User: The target is a bacterial polymerase beta nucleotidyltransferase domain-containing protein: MQLNKTNVIENAHKYAELVRKQFNPYKIVLFGSYAKGNWAENSDIDIAVIVENINDDFLTTSKMLNKLTRNIDYRIEPILLEKNDDRSGFLSSILLYGITL

The starting binder is an antibody Fv: VH: EVQLLESGGGLVQPGGSLRLSCAASGFTFSIFKMSWVRQAPGKGLEWVSSINPSGVSTYYADSVKGRFTISRDNSKNTLYLQMNSLRAEDTAVYYCARSGYDLGPFPGALNVWGQGTTVTVSS VL: QAVLTQPASLSASPGASASLTCTLRSGLNAGRLYIYWYQQKPGSPPQYLLRYLSDSSKQQGSGVPSRFSGSKDASANAGILLISGLQSEDEADYYCMIKQKKGYVFGGGTKLTVL

Where do they meet?

Expert: All structures and changes in binding described here are predictions rather than measurements. H: and L: mark the binder's heavy and light chains, target residues have no prefix, and numbering is sequential along each chain.

The heavy chain covers a largely hydrophobic surface that includes Phe31, Ile79, Phe90 and Ile94, and lies against the helix bearing Phe58 and Asn66. The light chain meets a polar loop from Asn38 to Asp44 and reaches Tyr74 and Glu77. Each variant is compared with the reference, the best design so far, initially this Fv.

User: What does L:Lys99Thr do?

Expert: It is computed to be strongly unfavorable. The CDR-L3 lysine rests against Asn42 and forms a salt bridge with Asp44. Threonine hydrogen-bonds to Asn42 and its backbone, but is short and uncharged. Those bonds apparently cannot replace the charge pair, and the lysine stays.

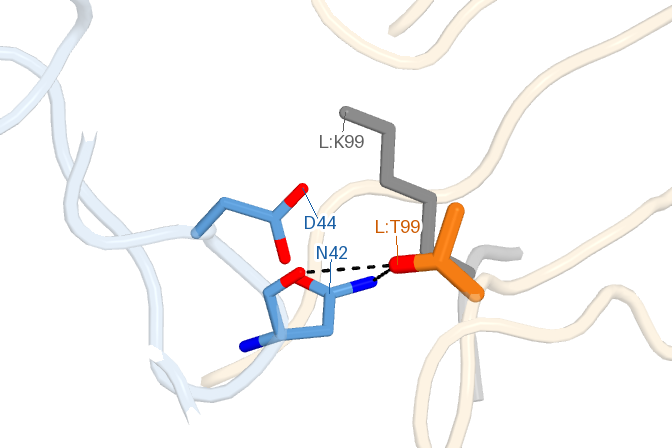
L:Lys99Thr beside Asn42 and Asp44, with the old side chain gray, the new one orange and target residues blue. Each close-up shows one of several predicted models, with close polar atoms joined by dashes; the text follows the consensus of the predictions, so the two can differ.

User: How about H:Tyr101Gln with L:Ile98Leu?

Expert: The pair is computed to be unfavorable and is dropped. In CDR-H3, H:Tyr101 sits against Phe31 and Phe90, which glutamine only grazes. L:98, in CDR-L3, brushes Asn42 with either side chain, while neighboring L:Lys99 loses its packing there. Removing a ring from an aromatic patch is the likelier cause, though the mutations are not separated.

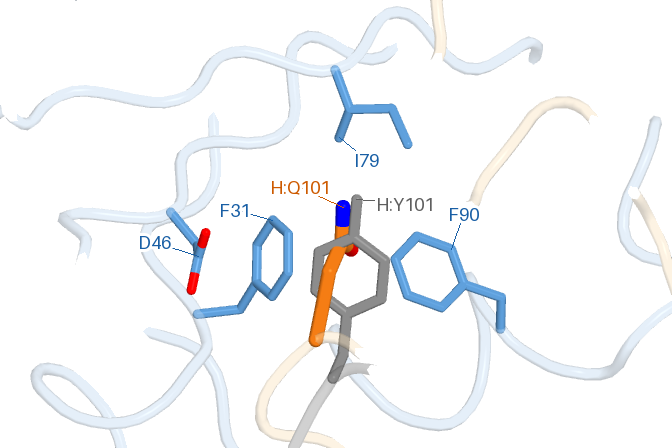
H:Tyr101Gln with Phe31, Asp46, Ile79 and Phe90.

User: And H:Ser30Arg?

Expert: This mutation is computed to be neutral, so the reference stands. The CDR-H1 serine has no lasting target contact. Arginine reaches Asp85 for a salt bridge but also approaches the positive Arg87, so attraction and repulsion may cancel.

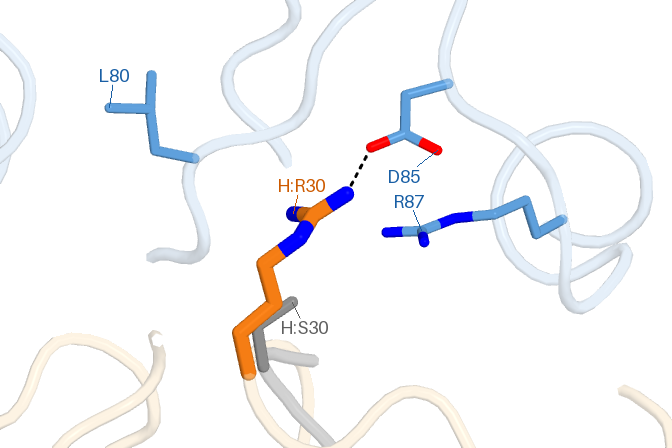
H:Ser30Arg near Asp85 and Arg87.

User: What happens with L:Arg32Lys?

Expert: Predicted binding is essentially unchanged, and arginine is retained. Either residue at this CDR-L1 position packs against Glu41, pairs with its charge and shares a backbone hydrogen bond with it. A long, positive side chain of either kind seems to serve.

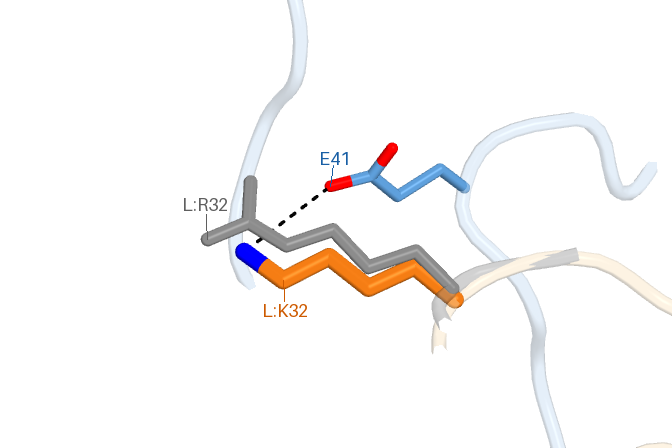
L:Arg32Lys next to Glu41.

User: What about H:Asp102Ala plus L:Tyr34Thr?

Expert: That variant is computed to be strongly unfavorable and is set aside. In the reference, L:Tyr34 of CDR-L1 lies against Asn38 and Ala40 and hydrogen-bonds to the Asn38 backbone, while H:Asp102 of CDR-H3 skims Gly32, Lys36 and Asn38. The variant cannot be placed reliably on the target, so its contacts are unknown and neither mutation can be singled out.

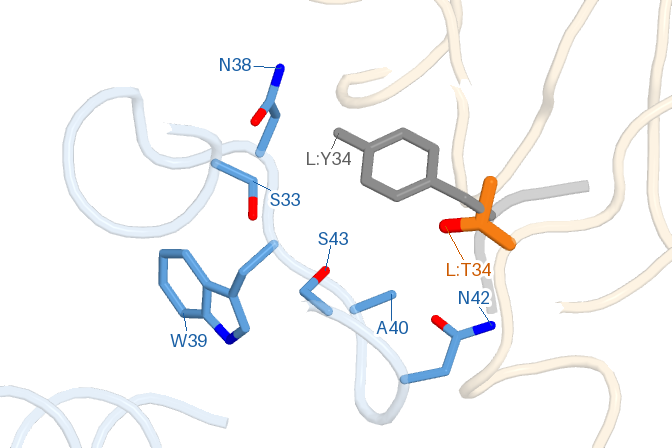
L:Tyr34Thr with Asn38, Trp39, Ala40 and Asn42.

User: How does H:Ile31Trp fare?

Expert: It is computed to be favorable and becomes the reference. Isoleucine at this CDR-H1 position touches Ile79 and Phe90. Tryptophan keeps both and extends to Leu81 and Arg87, suggesting that its broad ring covers more of the hydrophobic surface. H:Thr28 also settles against Arg87, and H:Phe106 against Ser88.

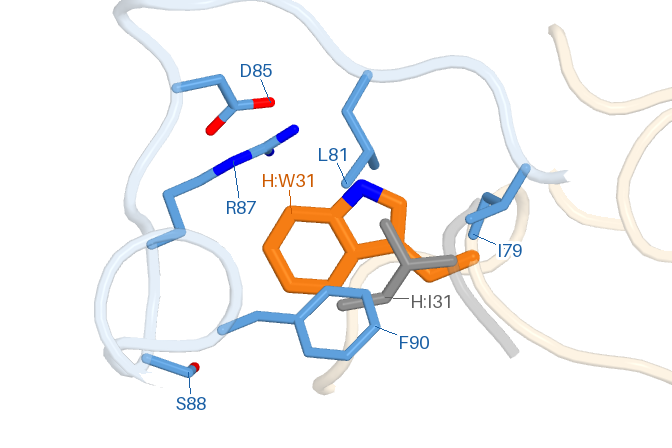
H:Ile31Trp among Ile79, Leu81, Arg87 and Phe90.

User: What comes of H:Asn52Asp with H:Gly104Pro?

Expert: Together they are computed to be favorable, and both are carried forward. H:52, in CDR-H2, hydrogen-bonds to Asn66 before and after. In CDR-H3, glycine only brushes Ser93, whereas proline rests on Tyr97. H:Lys33 also gains a salt bridge with Glu77. Proline adds nonpolar contact and may stiffen the loop, but this variant cannot divide the credit.

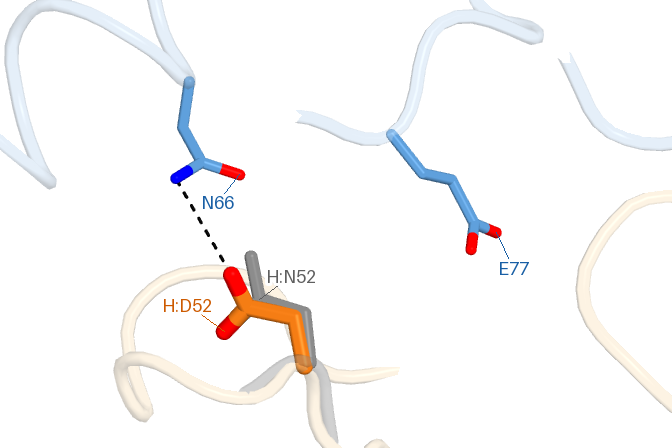
H:Asn52Asp with Asn66 and Glu77.

User: And H:Tyr101Met with H:Pro104Ala?

Expert: The combination is computed to be strongly unfavorable, leaving the reference in place. Methionine keeps the tyrosine's contact with Phe90 but loses Phe31, and alanine gives up Tyr97 for a light touch on Ser93. H:Thr28 and H:Trp31 lose Arg87, and the H:Lys33 salt bridge goes, although H:Ser54 gains Ser62. Both replacements are nonpolar, so shape probably matters as well as hydrophobicity.

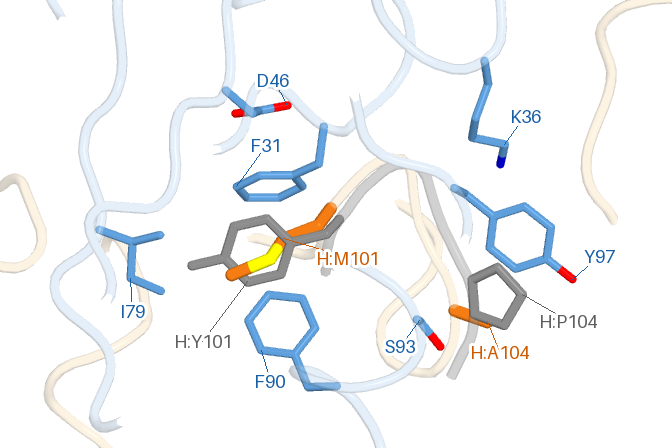
H:Tyr101Met and H:Pro104Ala with Phe31, Phe90, Ser93 and Tyr97.

User: What do H:Asp102Ile and L:Ser57Pro do?

Expert: They are computed to be strongly unfavorable, and neither is kept. In the current reference, H:Asp102 fits against Gly32 and Ser33 and hydrogen-bonds to Ser33, despite the like charge of nearby Asp46. L:Ser57, in CDR-L2, touches Asn38. Isoleucine cannot make that side-chain bond and proline could distort its loop, but with no dependable model of the bound variant, these remain guesses.

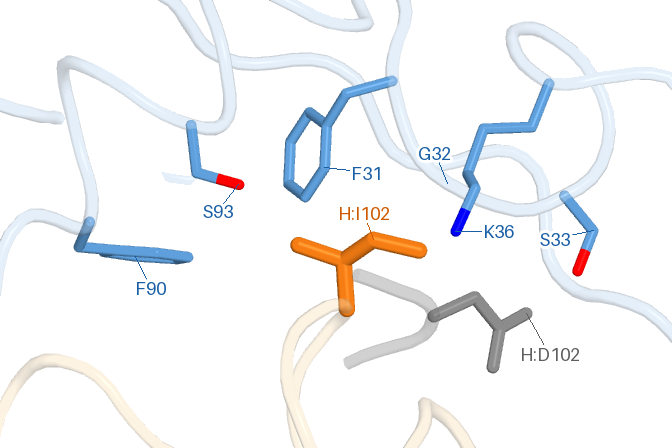
H:Asp102Ile, laid onto the earlier design's pose, near Gly32, Ser33 and Lys36.

User: How about H:Gly108Gln?

Expert: This one is computed to be strongly unfavorable, so glycine stays. The CDR-H3 glycine has no persistent target contact, and glutamine scarcely reaches Asp44. H:Phe106 loses Ser88, yet H:Lys33 gains contacts with Asp44 and Glu77, and H:Asp102 bonds to Asn38. The contacts do not explain so large a penalty; the loop may need glycine's small size or backbone freedom.

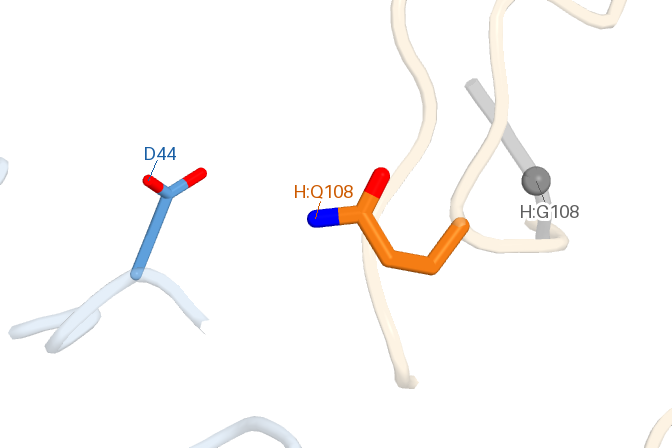
H:Gly108Gln near Asp44.

User: What if H:Trp31Ile is combined with H:Ser57Ala?

Expert: The result is computed to be neutral, and the reference keeps tryptophan and serine. Isoleucine holds Phe90 and touches Ile79, but gives up Leu81 and Arg87. Alanine removes a CDR-H2 hydrogen bond to Asn66. H:Thr28 loses Arg87, while H:Pro53 gains Ile79. Given tryptophan's earlier benefit, either alanine compensates or that benefit depends on the surrounding sequence.

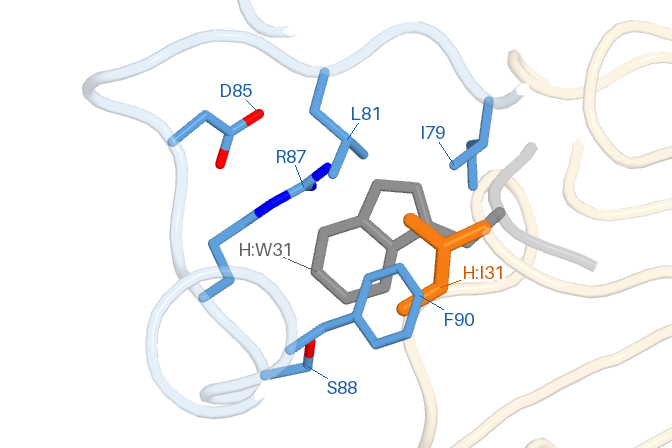
H:Trp31Ile among Ile79, Leu81, Arg87 and Phe90.

User: What about H:Ser99Lys with H:Leu110Ile?

Expert: This CDR-H3 pair is computed to be favorable and gives a new reference. Neither original residue consistently touches the target, nor does isoleucine, and lysine only grazes Asp44. Elsewhere, H:Tyr101 gains Asp46 and H:Asp102 bonds to Asn38, while H:Phe106 loses Ser88 and L:Tyr34 loses its backbone bond to Asn42. Positive charge near an acidic loop, or a reshaped CDR-H3, might help, but direct contacts explain little.

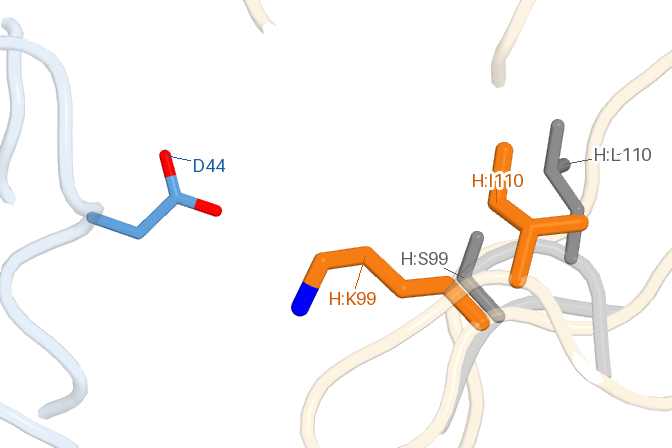
H:Ser99Lys and H:Leu110Ile with Asp44.

User: And H:Asp52Met plus L:Tyr34Leu?

Expert: The variant is computed to be unfavorable and is not adopted. H:Asp52 now only skims Asn66, and methionine leans on Glu77 instead. Leucine keeps Ala40 and bonds to Asn42 through its backbone, but loses the tyrosine's packing and hydrogen bond at Asn38. H:Asp102 also loses its Asn38 bond and a salt bridge with Lys36, so a disrupted polar network is a plausible cause.

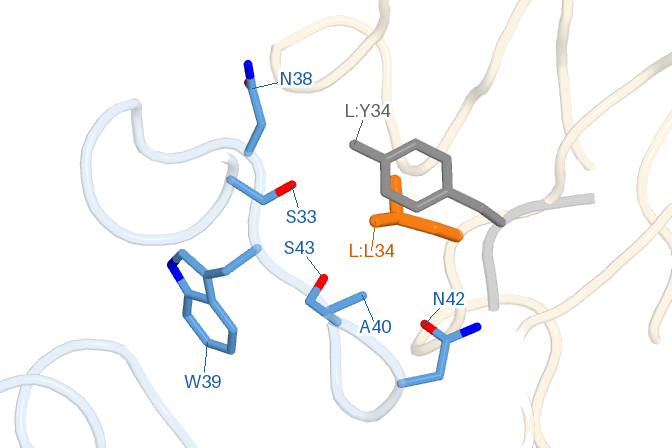
L:Tyr34Leu with Asn38, Ala40 and Asn42.

User: What does H:Tyr101Arg do?

Expert: It is computed to be strongly unfavorable, and tyrosine remains. Tyrosine lies against Phe31, Asp46 and Phe90. Arginine keeps Phe31, reaches Ile79, forms salt bridges with Asp46 and Glu77, and bonds to the Glu77 backbone, but abandons Phe90. Among other shifts, H:Thr28 and H:Trp31 lose Arg87, and H:Ser54 trades Phe58 for Ser62. The new salt bridges probably cannot repay the lost aromatic packing and the cost of burying charge.

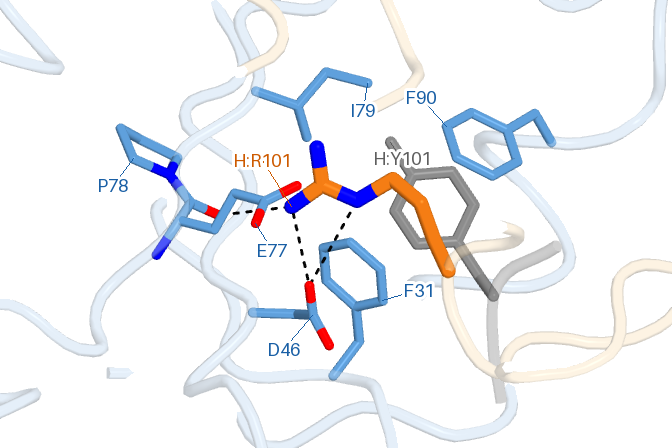
H:Tyr101Arg amid Phe31, Asp46, Glu77, Ile79 and Phe90.

User: How do H:Lys33Arg and L:Tyr34Ala fare?

Expert: They are computed to be unfavorable, so the reference holds. Arginine preserves the CDR-H1 salt bridge with Glu77. Alanine loses Asn38 and only brushes Ala40 and Asn42. Although L:Ser57 bonds to the Asn38 backbone and H:Pro105 gains Ser88, H:Asp102 loses its Lys36 and Asn38 bonds, and H:Leu103 loses Phe90. The missing tyrosine looks the likelier cause, though it is not isolated.

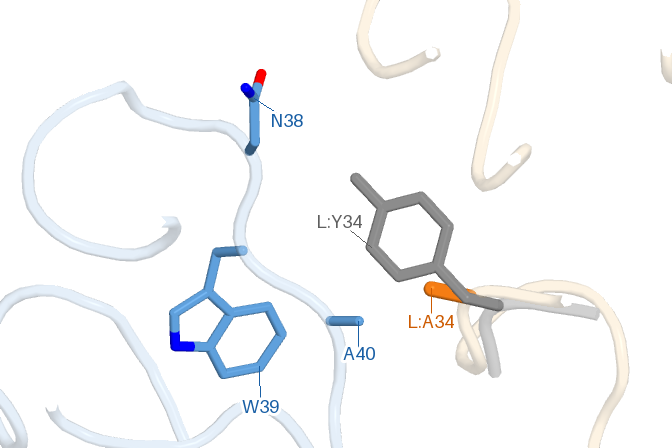
L:Tyr34Ala beside Asn38, Trp39 and Ala40.

User: What about H:Leu103Ile with H:Pro104Gly?

Expert: This pairing is computed to be unfavorable and is discarded. Isoleucine retains the CDR-H3 leucine's contacts with Phe31, Phe90, Ser93 and Ile94, but misses Tyr97. Glycine loses proline's Tyr97 packing and backbone bond to Ser93, merely skimming Lys36. H:Asp102 again loses its bonds to Lys36 and Asn38, consistent with a looser loop.

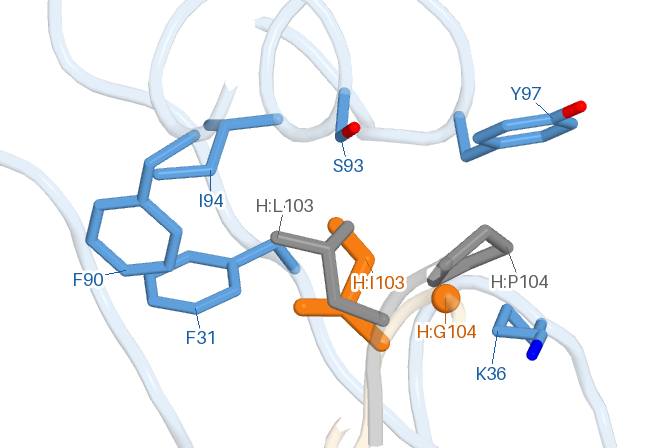
H:Leu103Ile and H:Pro104Gly with Phe31, Phe90, Ser93, Ile94 and Tyr97.

User: And H:Pro104Ser with L:Lys101Ser?

Expert: These are computed to be unfavorable, and the reference is unchanged. Serine at H:104 keeps only a faint contact with Ser93, losing the backbone bond and Tyr97. In CDR-L3, the lysine's slight touch on Asn42 disappears. The same two H:Asp102 bonds go, suggesting that proline helps position its neighbors, though the light-chain mutation may contribute.

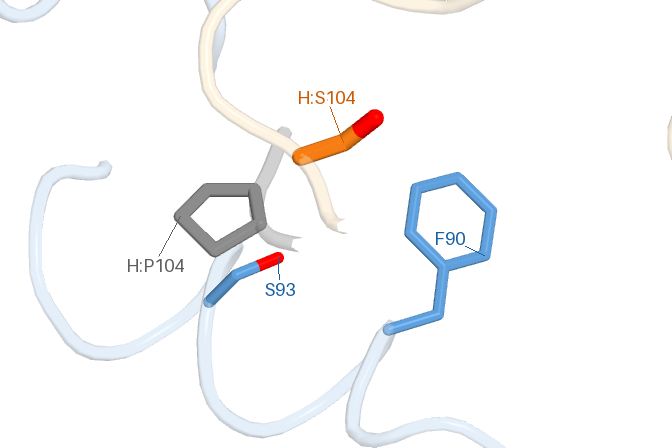
H:Pro104Ser near Phe90 and Ser93, with the old binder laid onto the new pose.

User: Which design is best overall?

Expert: The one carrying H:Ile31Trp, H:Asn52Asp, H:Ser99Lys, H:Gly104Pro and H:Leu110Ile. Together these are computed to be strongly favorable relative to the start, and the interface is predicted with confidence.

Its sequence is: VH: EVQLLESGGGLVQPGGSLRLSCAASGFTFSWFKMSWVRQAPGKGLEWVSSIDPSGVSTYYADSVKGRFTISRDNSKNTLYLQMNSLRAEDTAVYYCARKGYDLPPFPGAINVWGQGTTVTVSS VL: QAVLTQPASLSASPGASASLTCTLRSGLNAGRLYIYWYQQKPGSPPQYLLRYLSDSSKQQGSGVPSRFSGSKDASANAGILLISGLQSEDEADYYCMIKQKKGYVFGGGTKLTVL

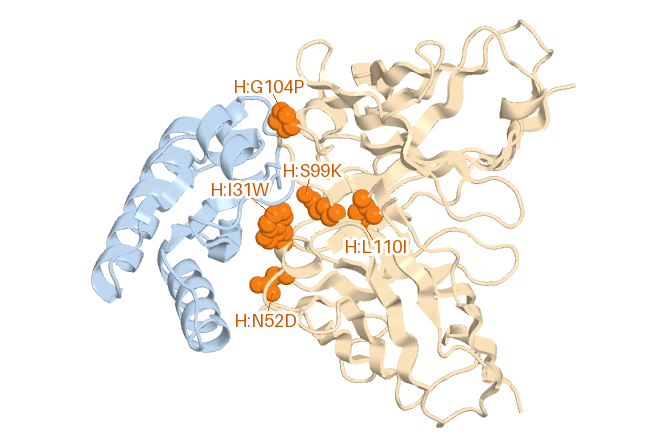
The whole final complex, with the target pale blue, the binder pale orange and side chains that differ from the start as orange spheres.

User: What does this target want from a binder?

Expert: On the hydrophobic surface, the predictions favor rings and well-fitted nonpolar side chains: H:Tyr101 against Phe31 and Phe90, H:Leu103 along the helix from Phe90 to Tyr97, and H:Pro104 on Tyr97. H:Trp31 extends that coverage to Leu81 and Arg87, although its advantage may depend on context.

On the polar side, they favor L:Lys99 paired with Asp44, and designs that keep L:Tyr34 at Asn38 and Ala40 and H:Asp102 at Lys36 and Asn38. Evidence for those last two comes only from paired mutations, as does support for H:Asp52, H:Lys99, H:Leu103, H:Pro104 and H:Ile110. Positive side chains at H:33 and L:102 meet Glu77, and either arginine or lysine suits L:32.

The predictions argue against giving up the ring at H:101, shrinking L:Tyr34, making H:102 nonpolar, replacing H:Pro104 or putting glutamine at H:108. An added salt bridge brings no computed gain where it comes with a nearby like charge or displaces aromatic packing.